# Design review of a minibinder against bacterial acylphosphatase

A phenylalanine on a strand of bacterial acylphosphatase, flanked by an aspartate and a glutamate, marks the site addressed by this 80-residue helical minibinder. All structures and binding effects described here were computed, and none was measured.

Target sequence: MGGDVKKSVRVLISGRVQGVWFRQSAADRANELGLAGWVRNRYAGEVEGLFEGEENALQKMLEWCERGPPRARVDFVEKSFGEAQGLRPPVTVKESA

Starting binder: SMSRGELEARRAEIEAQRAVLREKMNAVNSRLSQQLIANAGSPEAVAAIEQMMEEVRQMPKVEMDELNAELDEVEAQLAQ

In silico complex, binder last:
Amino acid sequence: MGGDVKKSVRVLISGRVQGVWFRQSAADRANELGLAGWVRNRYAGEVEGLFEGEENALQKMLEWCERGPPRARVDFVEKSFGEAQGLRPPVTVKESA
Amino acid sequence: SMSRGELEARRAEIEAQRAVLREKMNAVNSRLSQQLIANAGSPEAVAAIEQMMEEVRQMPKVEMDELNAELDEVEAQLAQ
């Protein structure tokens, strides 16, 4: 139905989100949803991600980001939508920045 | 001093306040994203909107820090 419409979203997730398995859990969830992209820690303490895929899968990913893994305490999820870049699965964990 | 029941109720209240603040920030970010799209042809407008986004985000972040400090205290008491 809308399965071929690819979107891109960049997220910046703040809170108690580092040291709680956030990056790997996010990558695992995004890969379950068939998304492409990456996640990484930011030196300032956030988790940053770029996710690309079908709009429905992106919305489910954004919903997951609001909670994160069990040990996380997510304060804010800042979102920036954009055009898909044609990335391919899987979502990977990148070096910190 | 607060009982366990009172601490649990306070924790729930703080979590509800945090949820409201998250939703306010989500709405701000969504509105500003729409403004960026609408003004994409003007680099000066984009820069101004991005600066305003930074300013608007600061008060909710301060409020969240305050809620988290109280939440940490409540959780520390519950762990005793």
């Amino acid at each position: 139905m809308g399965g071929d419409v690819k979107k891109s979203v960049r997220v910046l997730i703040s809170g108690r989100v580092q040291g709680v398995w956030f990056r790997q859990s996010a990558a695992d969830r995004a890969n379950e949803l068939g998304l492409a992209g990456w996640v990484r820690n930011r030196y300032a303490g956030e988790v940053e991600g770029l996710f690309e895929g079908e709009e429905n899968a992106l919305q489910k990913m954004l919903e997951w980001c609001e909670r994160g893994p069990p040990r996380a305490r997510v304060d804010f999820v800042e979102k920036s939508f954009g055009e898909a870049q044609g990335l391919r699965p899987p979502v990977t964990v990148k070096e910190s920045a | 001093s607060m009982s366990r029941g009172e601490l649990e109720a306070r924790r729930a209240e703080i979590e509800a306040q945090r949820a409201v603040l998250r939703e306010k920030m989500n709405a701000v970010n969504s509105r500003l994203s729409q403004q960026l799209i609408a003004n994409a042809g003007s680099p000066e407008a984009v820069a101004a909107i991005e600066q305003m986004m930074e300013e608007v985000r600061q008060m909710p972040k301060v409020e969240m820090d305050e809620l988290n400090a109280e939440l940490d205290e409540v959780e520390a008491q519950l762990a005793q």

The binder began with two helices against the target's Arg73, Val74, Asp75, Phe76 and Glu78. Each variant was built on the working design, the best one up to that point. Mutated positions always belong to the binder.

1. L21Q+R22Q+N29D+D72E changed Leu21, which rested on target Phe76, and Arg22, which paired with target Glu66 and hydrogen-bonded to the Val74 backbone. Asn29 touched target Glu78, and Asp72 paired with Arg73. Next to the working design, the variant was predicted to bind far worse. No reliable pose emerged. Lost packing and a new acid beside Glu78 were both plausible causes.

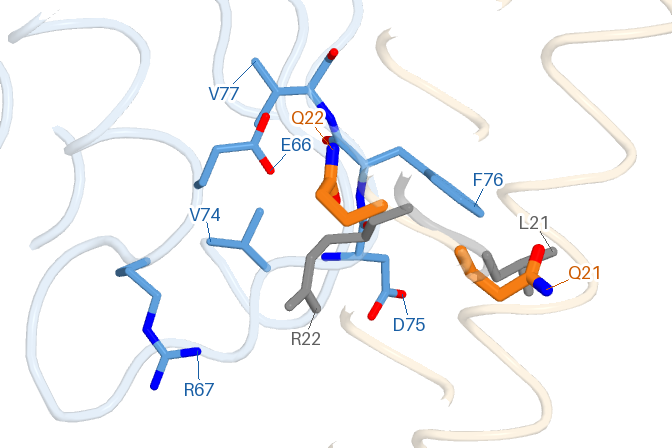
R22Q and L21Q overlaid on the earlier pose near target Glu66, Val74 and Phe76, with old side chains gray, new ones orange and target residues blue. Each close-up shows one of several predicted models, with close polar atoms joined by dashes; the description keeps to bonds found in a majority of the models.

2. M25V+R57Y+N68R replaced Met25 on target Phe76, Arg57 in a salt bridge with target Glu78, and Asn68, which touched target Arg73 and hydrogen-bonded to Asp75. The prediction classed it as strongly affinity-lowering. The binder could not be placed confidently, perhaps because a salt bridge was removed while a positive charge arrived beside Arg73.

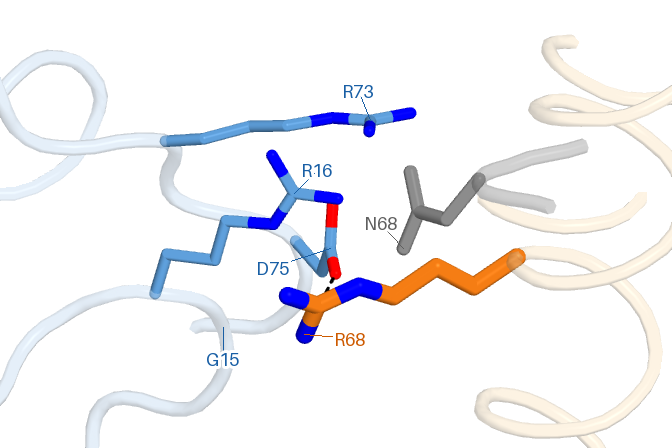
N68R with target Arg16, Arg73 and Asp75.

3. L21I+R22G+N26D+N68Q altered Leu21, Arg22 and Asn68, all in contact with the target strand, and Asn26, which grazed target Glu66, Val77 and Lys79. The modelled interface was far poorer than the working design's, with no dependable pose. Glycine removed the arginine side chain and may have loosened the first helix, though its effect was not isolated.

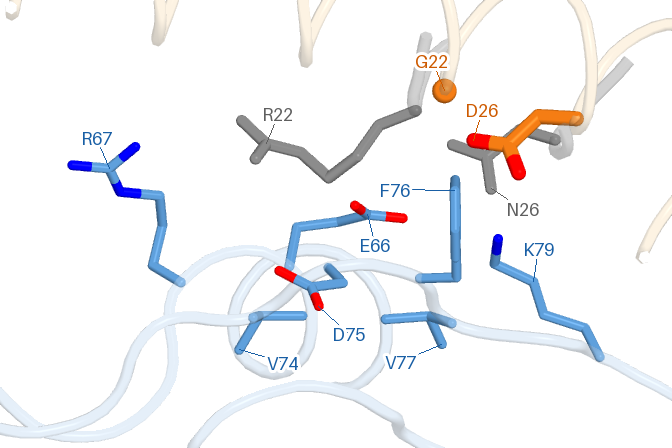
R22G and N26D overlaid on the earlier pose near target Glu66, Asp75 and Lys79.

4. R18F+R57D+M64Q+D72S changed Arg18, Arg57 and Asp72, the salt-bridge partners of target Asp75, Glu78 and Arg73 respectively, and Met64, which lay against target Asp75 and Phe76. The model indicated a greatly weakened interface and gave no trustworthy arrangement. Charge complementarity probably suffered, with the binder's Asp57 now liable to repel Glu78.

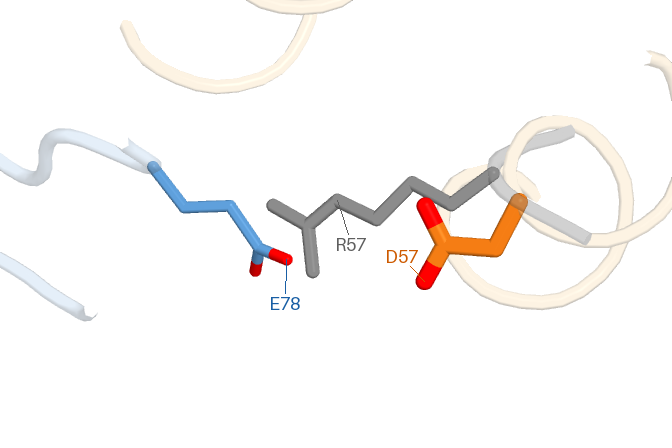
R57D overlaid on the earlier pose beside target Glu78.

5. R22W alone replaced the arginine that reached target Glu66, the Val74 backbone and Asp75. Judged against the working design, its predicted hold was much looser, and its placement was uncertain. A rigid, uncharged indole probably could not reproduce the polar contacts of a long, flexible arginine.

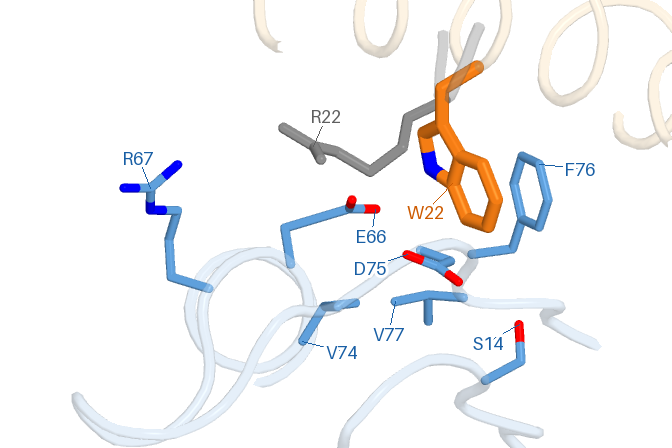
R22W overlaid on the earlier pose near target Glu66, Val74, Asp75 and Phe76.

6. N26Q+S33P+R57N changed the peripheral Asn26, Ser33, which brushed target Phe81, and Arg57, the partner of target Glu78. Affinity was expected to fall sharply. No convincing complex formed. Proline may have disrupted the first helix, and asparagine could not supply arginine's charge.

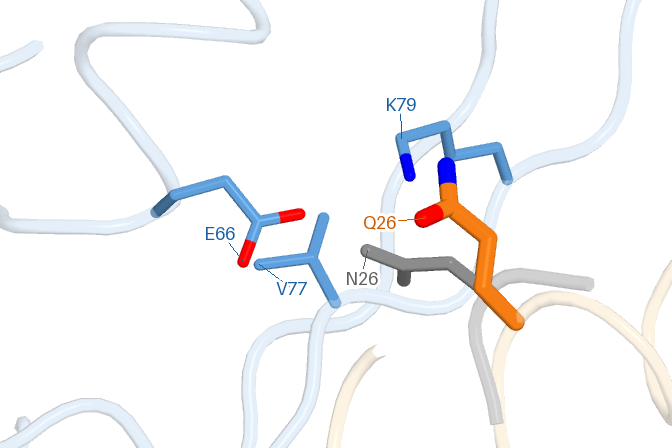
N26Q with target Glu66, Val77 and Lys79.

7. N68D alone put an acid in place of the amide that touched target Arg73 and hydrogen-bonded to Asp75. It was predicted to bind far worse than the working design, and its pose was unresolved. Aspartate is nearly the same shape as asparagine, so the likely trouble was exchanging a hydrogen-bond donor for a negative charge facing Asp75.

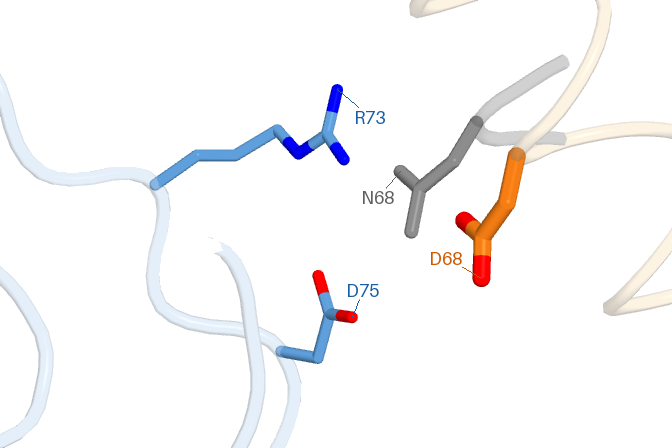
N68D overlaid on the earlier pose beside target Arg73 and Asp75.

8. M25E+P60K+K61W+N68Y replaced Met25 and Lys61, both against target Phe76, and Pro60, which skimmed it. Lys61 also paired with target Glu78, and Asn68 bonded to Asp75. The computation marked the set as severely affinity-lowering and found no credible pose. Charges beside the phenyl ring or crowding by the new aromatics could have been responsible.

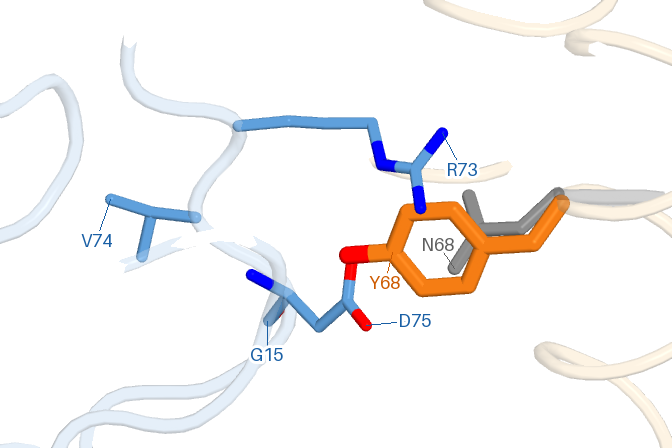
N68Y overlaid on the earlier pose near target Arg73, Val74 and Asp75.

9. R18H+M25L+L71M changed Arg18, which contacted target Arg73, the Val74 backbone and Asp75, along with Met25 on target Phe76 and Leu71, barely in reach of target Arg73. The predicted interface was much worse, and the binder had no settled position. Histidine, shorter and mostly neutral, may have failed to maintain the Asp75 salt bridge.

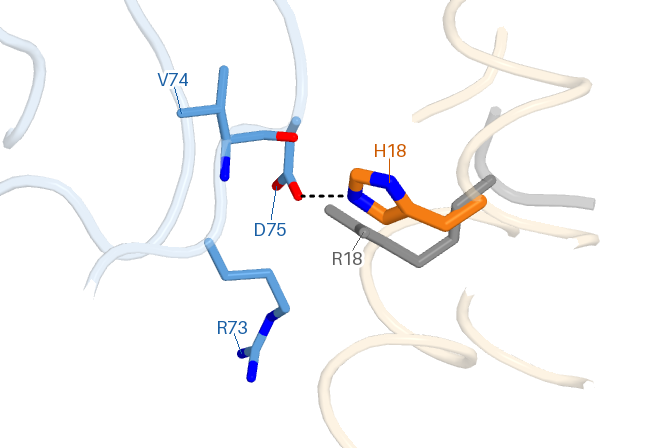
R18H with target Arg73, Val74 and Asp75.

10. R18K+N26K+N29K+S33F replaced Arg18 at target Asp75, Asn29 at target Glu78, and the marginal contacts Asn26 and Ser33. Modelling showed a drastically weakened interface without a reliable pose. The starting contacts offered no clear explanation, since lysine could in principle pair with either acid.

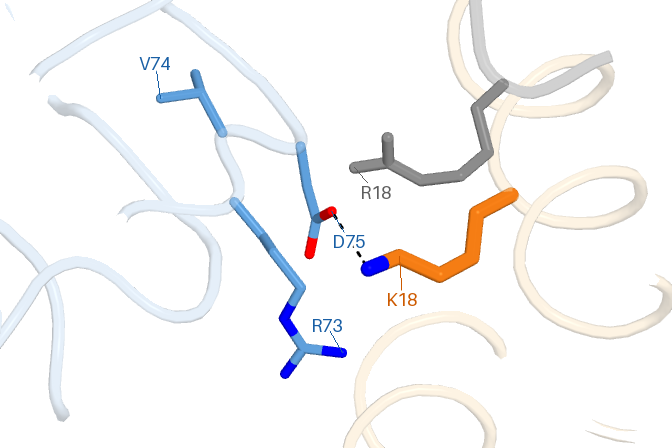
R18K beside target Arg73, Val74 and Asp75.

11. V20A+N29F+A38E+M53K changed Asn29, which lay against target Glu78, and three residues with no steady target contact. Its predicted hold was firmer, and it became the working design. Phe29 packed against Glu78, and Lys53 formed a new salt bridge to it. The binder's Arg22 and Pro60 also settled onto target Phe76, while Ala20 and Glu38 stayed out of contact. Broader packing and an added charge pair plausibly helped, but no mutation could be credited individually.

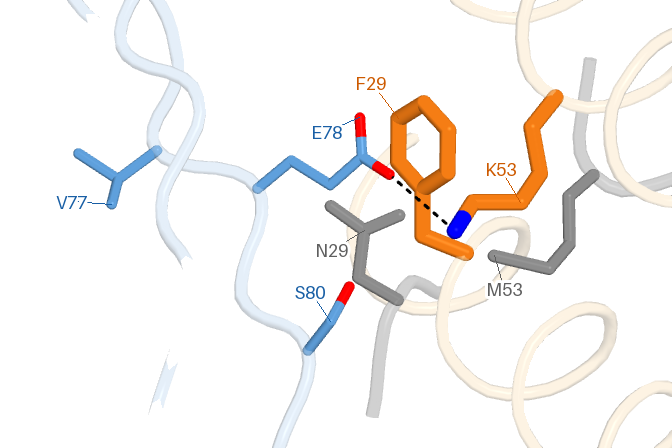
N29F and M53K with target Val77, Glu78 and Ser80.

12. R18K+F29K+E66Q changed Arg18 at target Arg73, Val74 and Asp75, Phe29 at target Glu78, and the binder's own Glu66, which had no steady contact. Affinity was predicted to drop steeply, and no pose was dependable. Variant 10 had also carried Lys18 and Lys29, so suspicion fell on both without separating them.

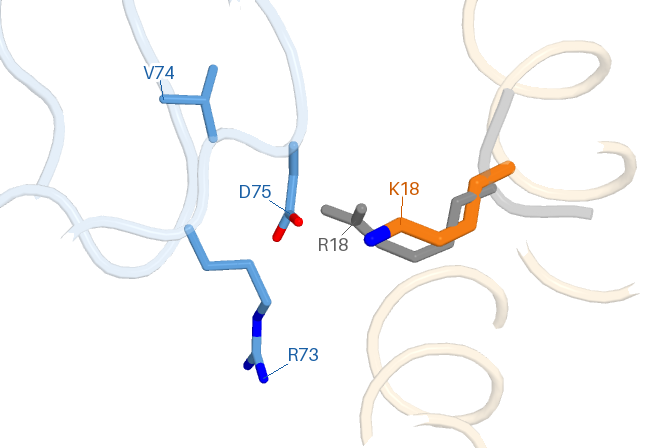
R18K near target Arg73, Val74 and Asp75.

13. R18L+R22I+D72E+E75N replaced Arg18 and Arg22, the latter now bonded to the backbone of target Asp75 and resting on Phe76. It also changed Asp72, paired with target Arg73, and the binder's noncontacting Glu75. Compared with the working design, it was predicted to bind far worse. The binder could not be located confidently, probably in part because neither aliphatic side chain could donate a hydrogen bond.

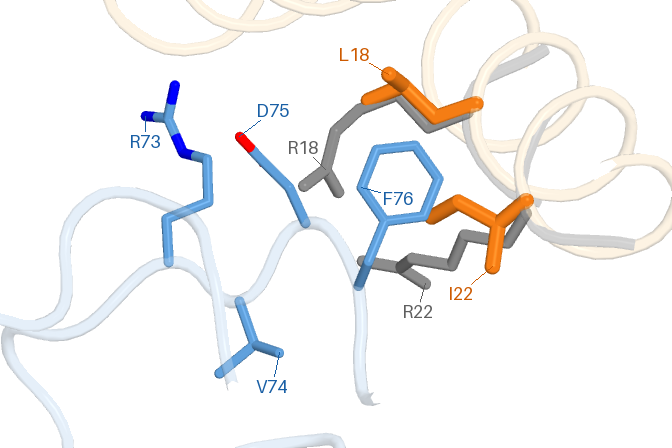
R22I and R18L overlaid on the earlier pose near target Arg73, Val74, Asp75 and Phe76.

14. L21V+R57Q+N68G changed Leu21 on target Phe76, Arg57 at target Leu12 and Glu78, and Asn68 at target Arg73 and Asp75. The prediction rated it affinity-lowering, and the pose shifted. Gln57 hydrogen-bonded to target Ser14 and the Leu12 backbone, while the binder's Asn26 and Phe29 reached Phe76. However, binder Val21, Pro60 and Met64 lost that ring, and Gly68 barely met Arg73. The new contacts apparently did not make up for the lost packing, the Arg57 salt bridge and the Asn68 hydrogen bond.

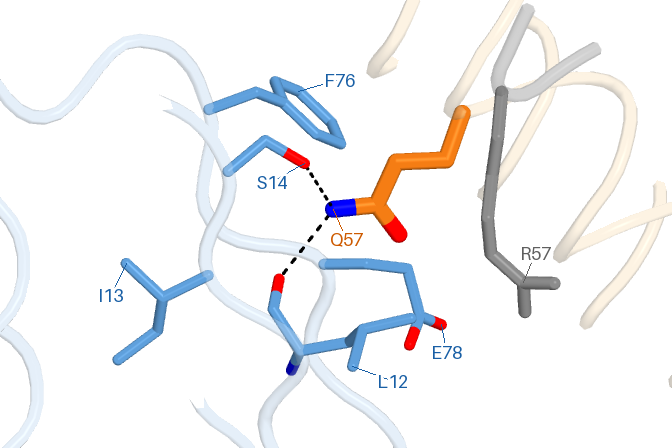
R57Q with target Leu12, Ser14, Phe76 and Glu78.

15. P60F alone replaced a proline in the second helix that packed against target Phe76. The modelled interface was better, and the mutation was carried forward. Phe60 itself made no steady target contact. The binder's Asn26 gained contact with Phe76, while Leu21 and Met64 lost theirs. These contacts did not explain the gain, although removing a proline may have made the helix more regular.

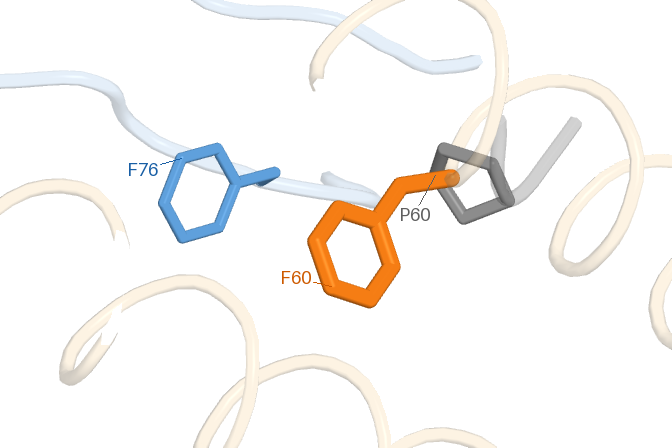
P60F beside target Phe76.

16. R18K+S42N+V56K changed Arg18, still engaged with target Arg73, Val74 and Asp75, and two residues without steady contacts, Ser42 in the loop and Val56 in the second helix. The model reported a stronger interface, and this became the working design. Lys18 kept the Asp75 salt bridge but lost the Val74 hydrogen bond and the packing on Arg73, and the binder's Asp72 no longer paired with Arg73. Asn42 and Lys56 made no steady contact, leaving the gain unexplained. Lys18 was evidently acceptable here, which made Lys29 the stronger suspect in variants 10 and 12.

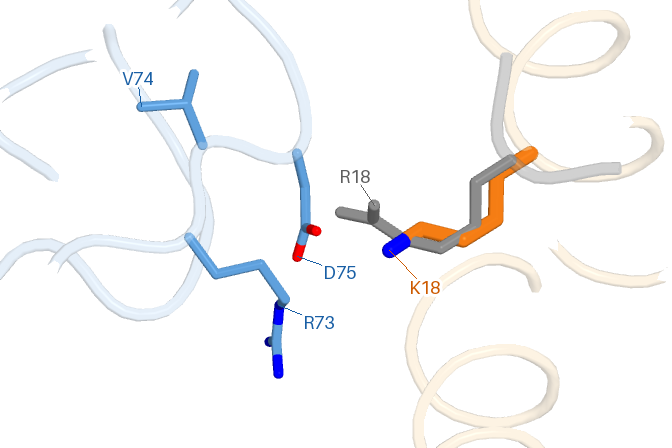
R18K shown with target Arg73, Val74 and Asp75.

17. M25Y alone replaced the methionine lying on target Phe76. Its predicted hold was about as firm as the working design's, and it was not adopted. Tyr25 still packed on Phe76, and the binder's Phe60 reached target Asp75 and Phe76, but Lys18 lost its salt bridge. The gains and the loss may have cancelled.

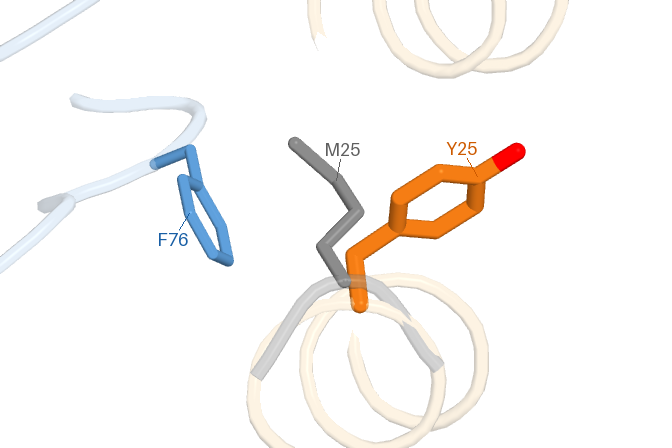
M25Y beside target Phe76.

The best design was variant 16, carrying R18K+V20A+N29F+A38E+S42N+M53K+V56K+P60F. It was predicted to bind far better than the starting binder, with a confidently modelled interface.

Final binder: SMSRGELEARRAEIEAQKAALREKMNAVFSRLSQQLIENAGNPEAVAAIEQMKEEKRQMFKVEMDELNAELDEVEAQLAQ

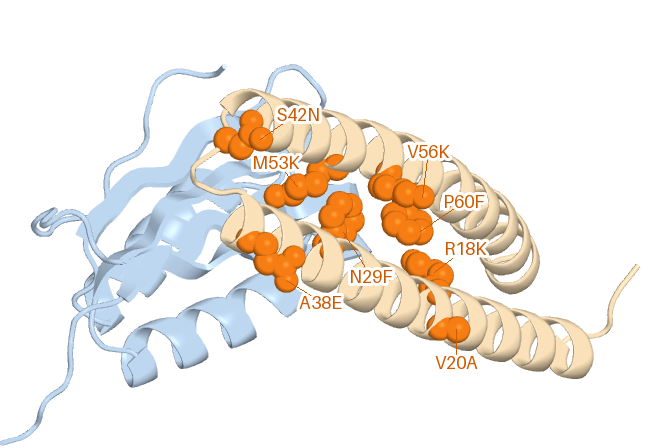
The whole final complex, with the target pale blue, the binder pale orange and side chains that differ from the start as orange spheres.

The predictions favored a binder that covered target Phe76 and met the acids on either side with positive charges and hydrogen-bond donors. Binder Arg22, Met25, Asn26 and Phe29 surrounded the ring, and tyrosine served about equally well at position 25. At target Asp75, the preferred set was lysine or arginine at 18, Arg22 bonded to the backbone, Met64 for packing and the neutral donor Asn68, which also touched target Arg73. At target Glu78, it was Lys53 and Arg57 for charge and Phe29 for packing, with Arg57 also resting on target Leu12. Position 60 did better with phenylalanine than with proline.

The clearest things to avoid were tryptophan at 22 and aspartate at 68, each enough alone to cause a large predicted loss. Lysine at 29, removing the positive charge at 18 or 57, and putting proline or glycine into the helices were also disfavored, though only in combination with other mutations.